Researcher: We have two sequences to start from. What are they?
Target, a Peptidase M15 from Actinomycetes, possibly one domain of it: MAGDQFLNATLEVKRKFIRRKAGEMGLTVTSEYRNDPNSFHGKNRAIDVAGAPAAMARFFRAFEPLAREKKGVRELFYDPVGAWDNFQRIPPVGGHSDHVHIAFDPPPTSS
Starting antibody, as a variable-domain pair: VH: QVQLQQPGTDLVKPGASVKLSCKASGYISSYAAFHWVKQRPGQGLEWIGNILLGSGKINQNEKFKNKATLTVDKSSSTAYMHLSSLTSEDSAVYYCAISGRANAYWGQGTTLTVSS VL: DIVMTQSQKFMSTSVGDRVSVTCKASQNVLEGLAWYQQKPGQSPKALIYSATFRNSGVPDRFTGSGSGTDFTLTISDVQSEDLTEYFCEQVASTPYTFGGGTKLEIK

Modeller: I call the antibody chains HC and LC, and number each one sequentially from its first residue. Every structure here, and every effect on binding, is computed by a structure prediction model; no experiment confirms any of it.

Researcher: Where does the antibody sit?

Modeller: On a target surface built from strand residues Glu75, Phe77 and Asp85, the loop from Gln88 to Val93, and a helix holding Pro53, Ala54, Ala57 and Arg61. HC Tyr31 lies against Glu75, Phe77, Asp85 and Val93 and hydrogen-bonds Asp85. LC Tyr49 covers Ile90, Pro91 and Pro92, while LC Glu31 forms a salt bridge with Arg61.

Researcher: How would you describe the impact of HC S30R, in CDR-H1, with LC V91I, in CDR-L3, on binding?

Modeller: Negligible, most likely, so the start remains the running best. HC Ser30 has only slight contact with target Asn38, whereas Arg30 forms a salt bridge with Glu75. LC Ile91 keeps Val91's contact with Pro92 and adds Asp79. Hydrogen bonds from LC Tyr49 and LC Tyr96 disappear, which may offset those gains.

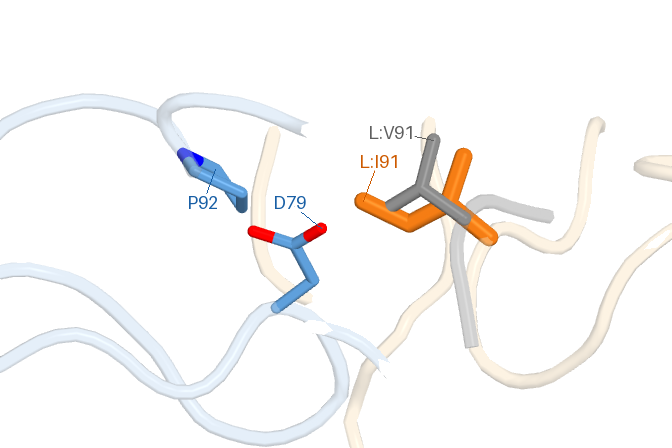
LC V91I, with the old side chain in gray, the new one in orange and target residues Asp79 and Pro92 in blue. Here and below, any dashes link polar atoms that lie close in one sampled model; some don't hold up in repeat predictions, and the text doesn't count them.

Researcher: Is binding lower or higher after HC Y31H, in CDR-H1, and LC T94N, in CDR-L3?

Modeller: Neither; it is predicted to be essentially the same, and the design is not carried forward. HC His31 still hydrogen-bonds Asp85, adds a hydrogen bond to Glu75, and gives up Tyr31's contact with Val93. A smaller polar ring plausibly trades packing for polar contact here. LC Thr94 has a marginal contact with Ser97, and Asn94 has no lasting one.

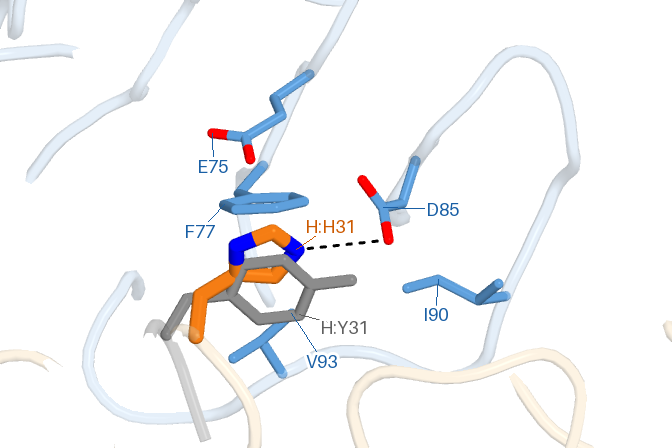
HC Y31H, with target residues Glu75, Phe77, Asp85, Ile90 and Val93.

Researcher: Tell me if LC Y49I, in the framework, and LC S50E, in CDR-L2, compromise binding.

Modeller: Yes, binding is predicted to be badly compromised, and the running best stays. Tyr49 hydrogen-bonds the backbone of Arg89 and covers Ile90, Pro91 and Pro92; Ser50 only grazes the surface nearby. The model can't place either replacement reliably, so their new contacts are unreadable. Isoleucine has neither the aromatic ring nor the hydroxyl, a likely part of the loss, but the two mutations aren't separated.

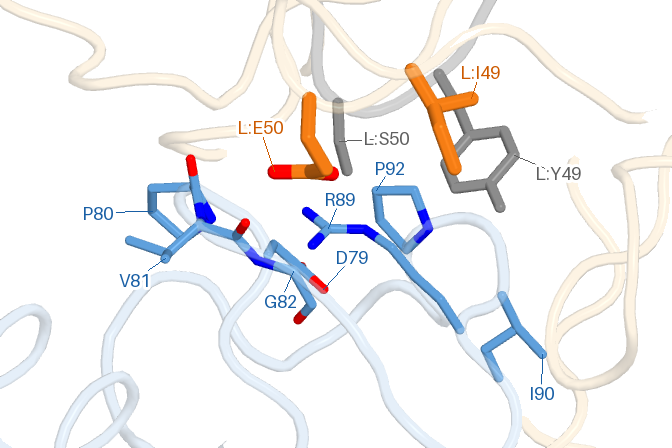
LC Y49I and LC S50E, with target residues Asp79, Pro80, Val81, Gly82, Arg89, Ile90 and Pro92.

Researcher: How would you describe the impact of HC S99G, in CDR-H3, LC G32E, in CDR-L1, and LC Y49H on binding?

Modeller: Strongly negative, most likely, so nothing carries forward. In the running best, HC Ser99 hydrogen-bonds the backbone of Val93, LC Gly32 pairs backbone to backbone with Pro80, and LC Tyr49 covers the proline-rich loop. None of the three new residues has a dependable predicted position. Replacing tiny, neutral glycine with a large, charged glutamate may disturb that close backbone contact, but any of the three could be responsible.

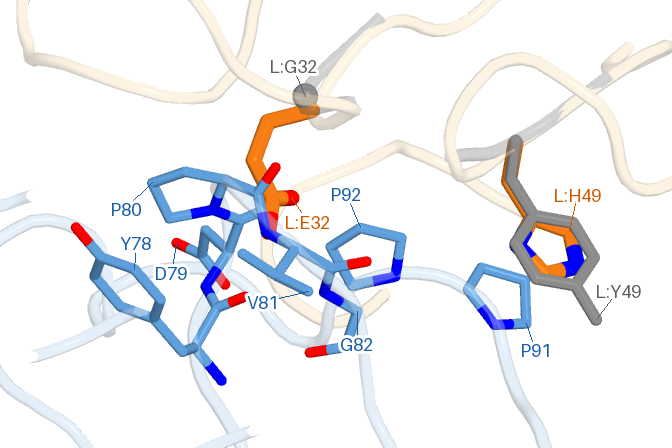
LC Y49H and LC G32E laid onto the earlier design's pose, with target residues Tyr78, Asp79, Pro80, Val81, Gly82, Pro91 and Pro92.

Researcher: Is binding lower or higher after HC S99A, LC V91I and LC T94N?

Modeller: Higher, by prediction, and all three mutations enter the running best. HC Ala99 loses the hydrogen bond to Val93 and keeps only light contact with Pro91, Pro92 and Val93. LC Ile91 again touches both Asp79 and Pro92, and LC Asn94 stays at the edge near Ser97. A small nonpolar residue plausibly suits the prolines beside position 99, but the gain belongs to the trio.

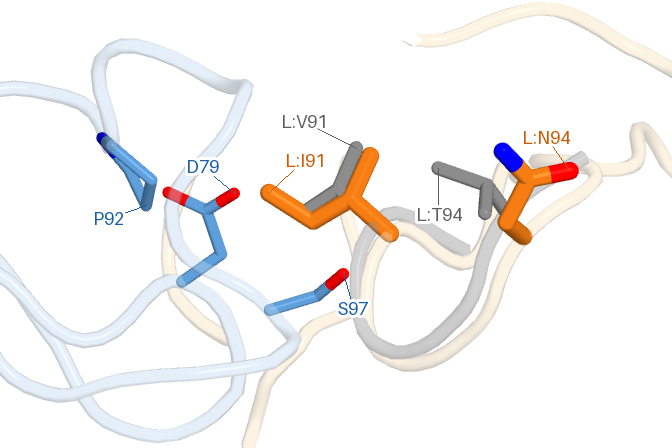
LC V91I and LC T94N, with target residues Asp79, Pro92 and Ser97.

Researcher: Tell me if HC Y31H and HC A99P compromise binding.

Modeller: No, binding is predicted to stay intact, with no real gain either, so the running best is unchanged. His31 hydrogen-bonds Glu75 and rests on Phe77, but loses Tyr31's contacts with Asp85, Ile90 and Val93. Pro99 makes firmer contact with Val93 than Ala99 does, and that added nonpolar contact may compensate.

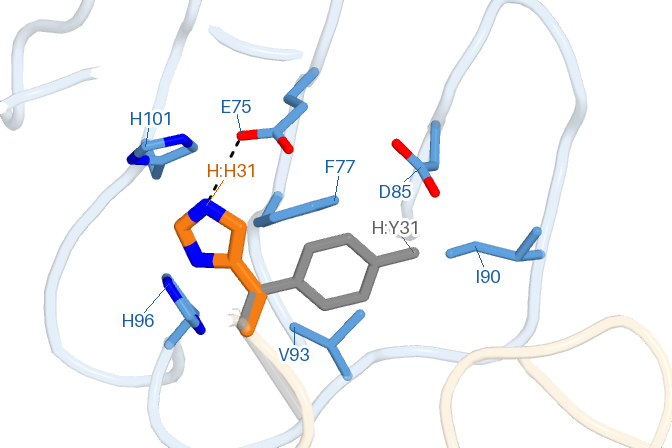
HC Y31H, with target residues Glu75, Phe77, Asp85, Ile90, Val93, His96 and His101.

Researcher: How would you describe the impact of HC A104I, in CDR-H3, and LC L30F, in CDR-L1, on binding?

Modeller: Positive, most likely, and both mutations are carried forward. HC Ala104 only grazes Pro91, while Ile104 makes solid contact with it. LC Leu30 touches Pro80 alone; Phe30 also reaches Pro53, Ala54 and Ala57 on the helix. Unchanged HC Arg101 gains hydrogen bonds to Gln88 and the backbone of Asp85. Larger nonpolar side chains probably bury more of this greasy surface, though the pair's shares can't be divided.

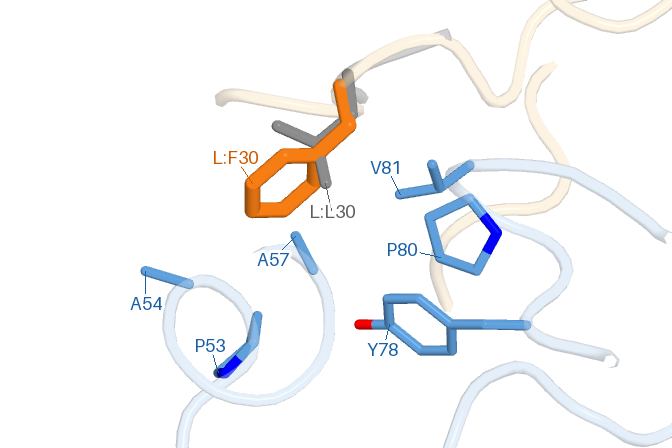
LC L30F, with target residues Pro53, Ala54, Ala57, Tyr78, Pro80 and Val81.

Researcher: Is binding lower or higher after HC S30R and LC F53N, in CDR-L2?

Modeller: Lower, by prediction, and the running best stands. HC Arg30 picks up Asn38 and Ser39, and LC Asn53 hydrogen-bonds Arg89 where Phe53 lies against it. Meanwhile, HC Tyr31 loses its contacts with Asp85 and Ile90. The new polar contacts probably don't repay that loss, whichever mutation causes it.

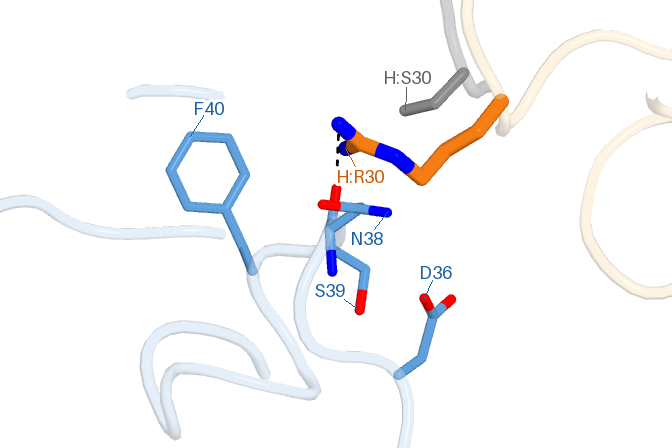
HC S30R, with target residues Asp36, Asn38, Ser39 and Phe40.

Researcher: Tell me if HC R101M, in CDR-H3, and LC S50G compromise binding.

Modeller: Yes, binding is predicted to be compromised, and neither is kept. HC Arg101 forms a salt bridge with Asp85, hydrogen-bonds Gln88 and covers Ile90; Met101 merely grazes Ile90 and Pro91. Methionine carries no charge to pair with Asp85, the likeliest reason. LC Gly50 also gives up Ser50's slight contacts, so its share is open.

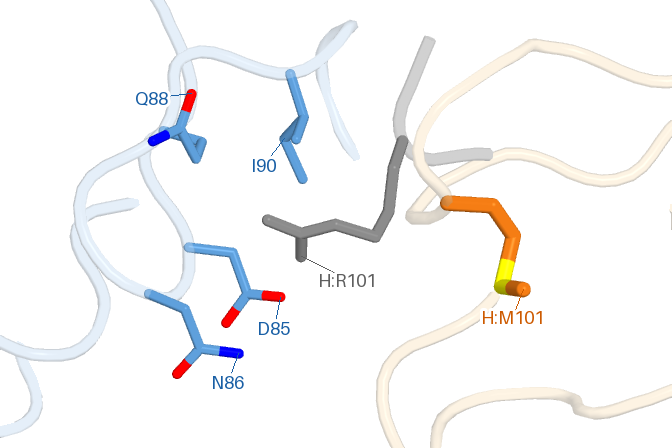
HC R101M, with target residues Asp85, Asn86, Gln88 and Ile90.

Researcher: How would you describe the impact of LC S50L and LC N94E on binding?

Modeller: Negative, most likely, so the running best is unchanged. Leu50 turns Ser50's faint contacts with Val81, Gly82 and Pro92 into firm ones, and LC Phe30 gains Val81. Glu94 stays marginal beside Ser97. These contacts don't explain the drop: extra contact alone evidently doesn't guarantee a better prediction.

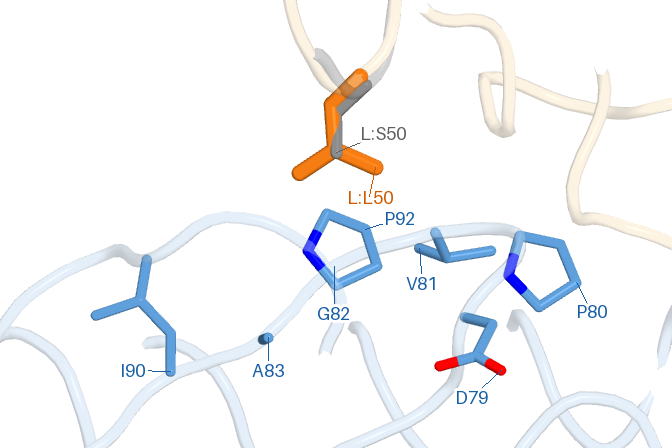
LC S50L, with target residues Asp79, Pro80, Val81, Gly82, Ala83, Ile90 and Pro92.

Researcher: Is binding lower or higher after HC A32S, in CDR-H1, HC A102T, in CDR-H3, and LC F53N?

Modeller: Much lower, by prediction, and none is carried forward. HC Ser32 gains a hydrogen bond to the backbone of Val93, and Thr102 grazes Pro91 just as Ala102 does. But LC Asn53 has only slight contact with Arg89, and HC Tyr31 loses Phe77 and Asp85. Losing two aromatic contacts probably outweighs one new hydrogen bond; which mutation does the damage is unresolved.

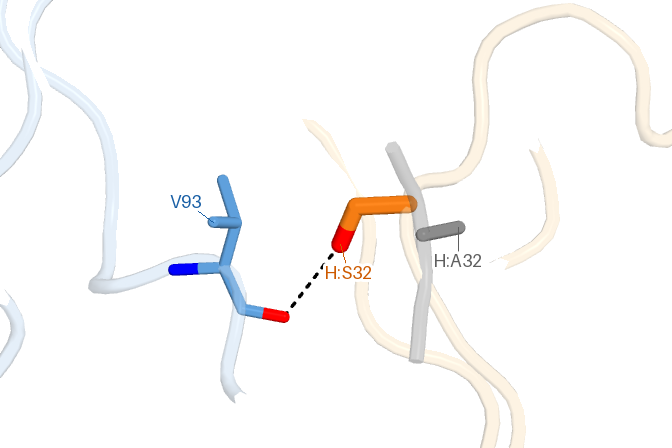
HC A32S, with target residue Val93.

Researcher: Tell me if HC Y31H and HC A102T compromise binding.

Modeller: No, binding is predicted to remain intact, about level with the running best, which stays. His31 hydrogen-bonds Glu75 and keeps Phe77 and Val93, but loses Asp85 and Ile90. Thr102 adds a faint touch on Gln88. Histidine, still aromatic and polar, seems a workable substitute for tyrosine here.

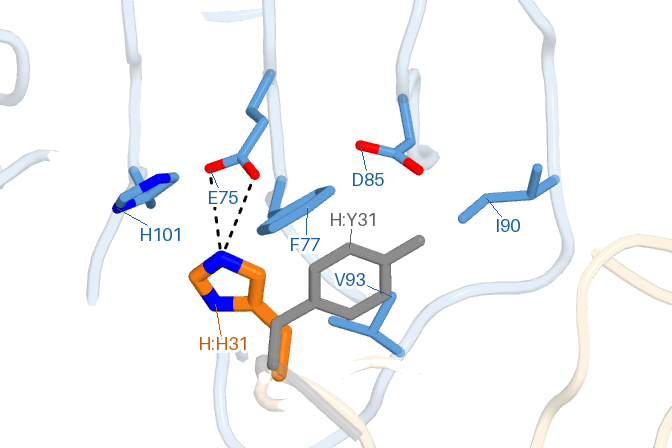
HC Y31H, with target residues Glu75, Phe77, Asp85, Ile90, Val93 and His101.

Researcher: How would you describe the impact of HC Y31K and LC I91R on binding?

Modeller: Negative, most likely, and neither is kept. HC Lys31 retains only Phe77 from Tyr31's broad set of contacts, and LC Arg91 gives up Pro92 for a weak touch on Asp79. Both changes swap a largely nonpolar surface for a flexible charged chain, which probably suits these contacts poorly. The two effects aren't separated.

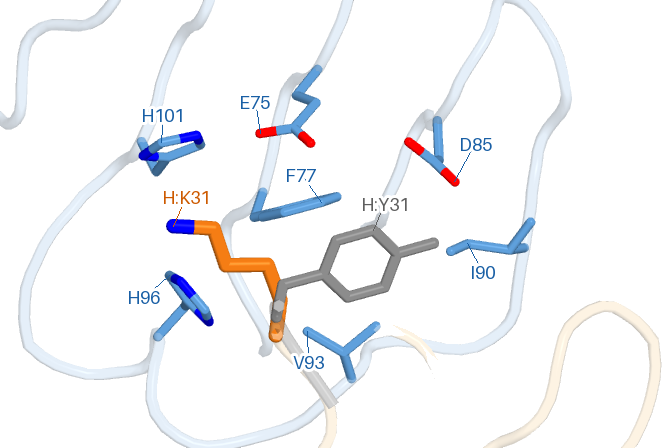
HC Y31K, with target residues Glu75, Phe77, Asp85, Ile90, Val93, His96 and His101.

Researcher: Is binding lower or higher after HC R101W and LC S93K, in CDR-L3?

Modeller: Lower, by prediction, so the running best holds. HC Trp101 contacts Gln88 but loses the salt bridge with Asp85 and the cover over Ile90. Size doesn't replace charge beside that aspartate, I infer. LC Lys93 stays at the fringe near Ser97, as Ser93 does.

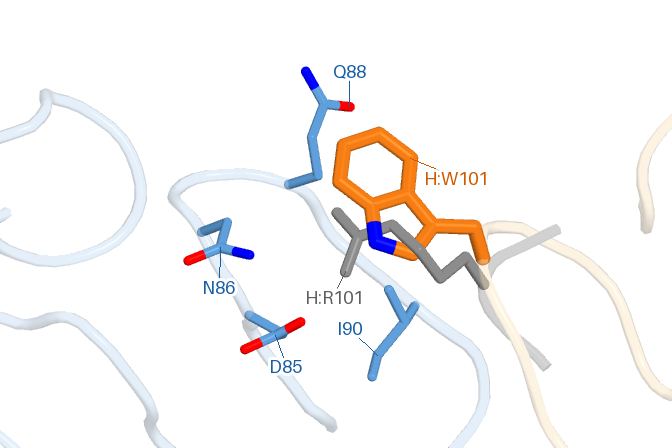
HC R101W, with target residues Asp85, Asn86, Gln88 and Ile90.

Researcher: Tell me if HC I58V, in CDR-H2, and LC Y96R, in CDR-L3, compromise binding.

Modeller: They don't; they are predicted to strengthen it, and both join the running best. HC position 58 has no lasting target contact before or after. LC Tyr96 hydrogen-bonds Asp79 and the backbone of Gly95, while Arg96 only skims Asp79 and Gly94. The contacts don't explain this gain.

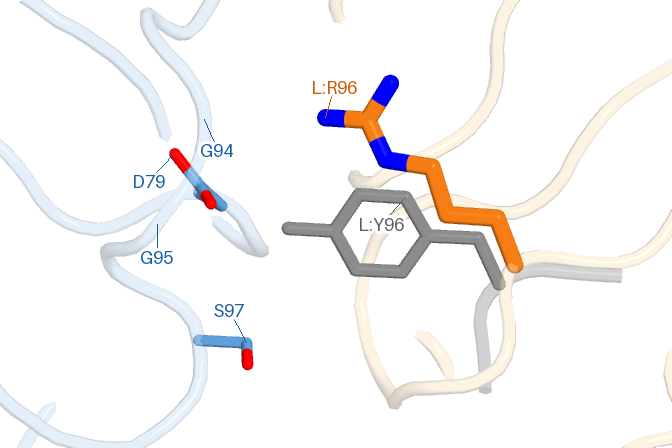
LC Y96R, with target residues Asp79, Gly94, Gly95 and Ser97.

Researcher: So which design finishes best?

Modeller: This last one, predicted to be far better than the start. It carries HC I58V, S99A and A104I, with LC L30F, V91I, T94N and Y96R.
Final antibody: VH: QVQLQQPGTDLVKPGASVKLSCKASGYISSYAAFHWVKQRPGQGLEWIGNILLGSGKVNQNEKFKNKATLTVDKSSSTAYMHLSSLTSEDSAVYYCAIAGRANIYWGQGTTLTVSS VL: DIVMTQSQKFMSTSVGDRVSVTCKASQNVFEGLAWYQQKPGQSPKALIYSATFRNSGVPDRFTGSGSGTDFTLTISDVQSEDLTEYFCEQIASNPRTFGGGTKLEIK

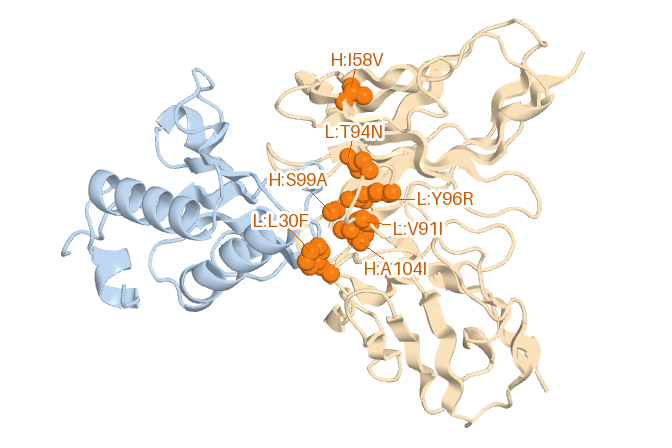
The whole final complex, with the target in pale blue, the antibody in pale orange and the side chains that differ from the start as orange spheres.

Researcher: What does this target want from a binder?

Modeller: The predictions favor an aromatic, polar residue at HC 31, over Glu75, Phe77 and Asp85: tyrosine stays, histidine runs about even in three pairings, and lysine appears only in a weaker one. They favor arginine at HC 101, facing Asp85 and Gln88; methionine and tryptophan both sit in weaker pairs.

Along the prolines and the helix, they favor nonpolar bulk: isoleucine at HC 104 and LC 91, and phenylalanine at LC 30. Tyrosine at LC 49 and phenylalanine at LC 53 look worth keeping, since every design that replaces either is predicted to be worse, though always alongside other changes. LC Glu31, never varied, keeps its salt bridge with Arg61.

Avoid trading broad contact for an isolated polar one, and be wary of changing LC Ser50 or putting glutamate at LC 32, although neither is tested alone. HC 99 accepts alanine, and proline looks tolerable. Arginine at LC 96 belongs to a winning pair, but treat it as an observation without a clear reason.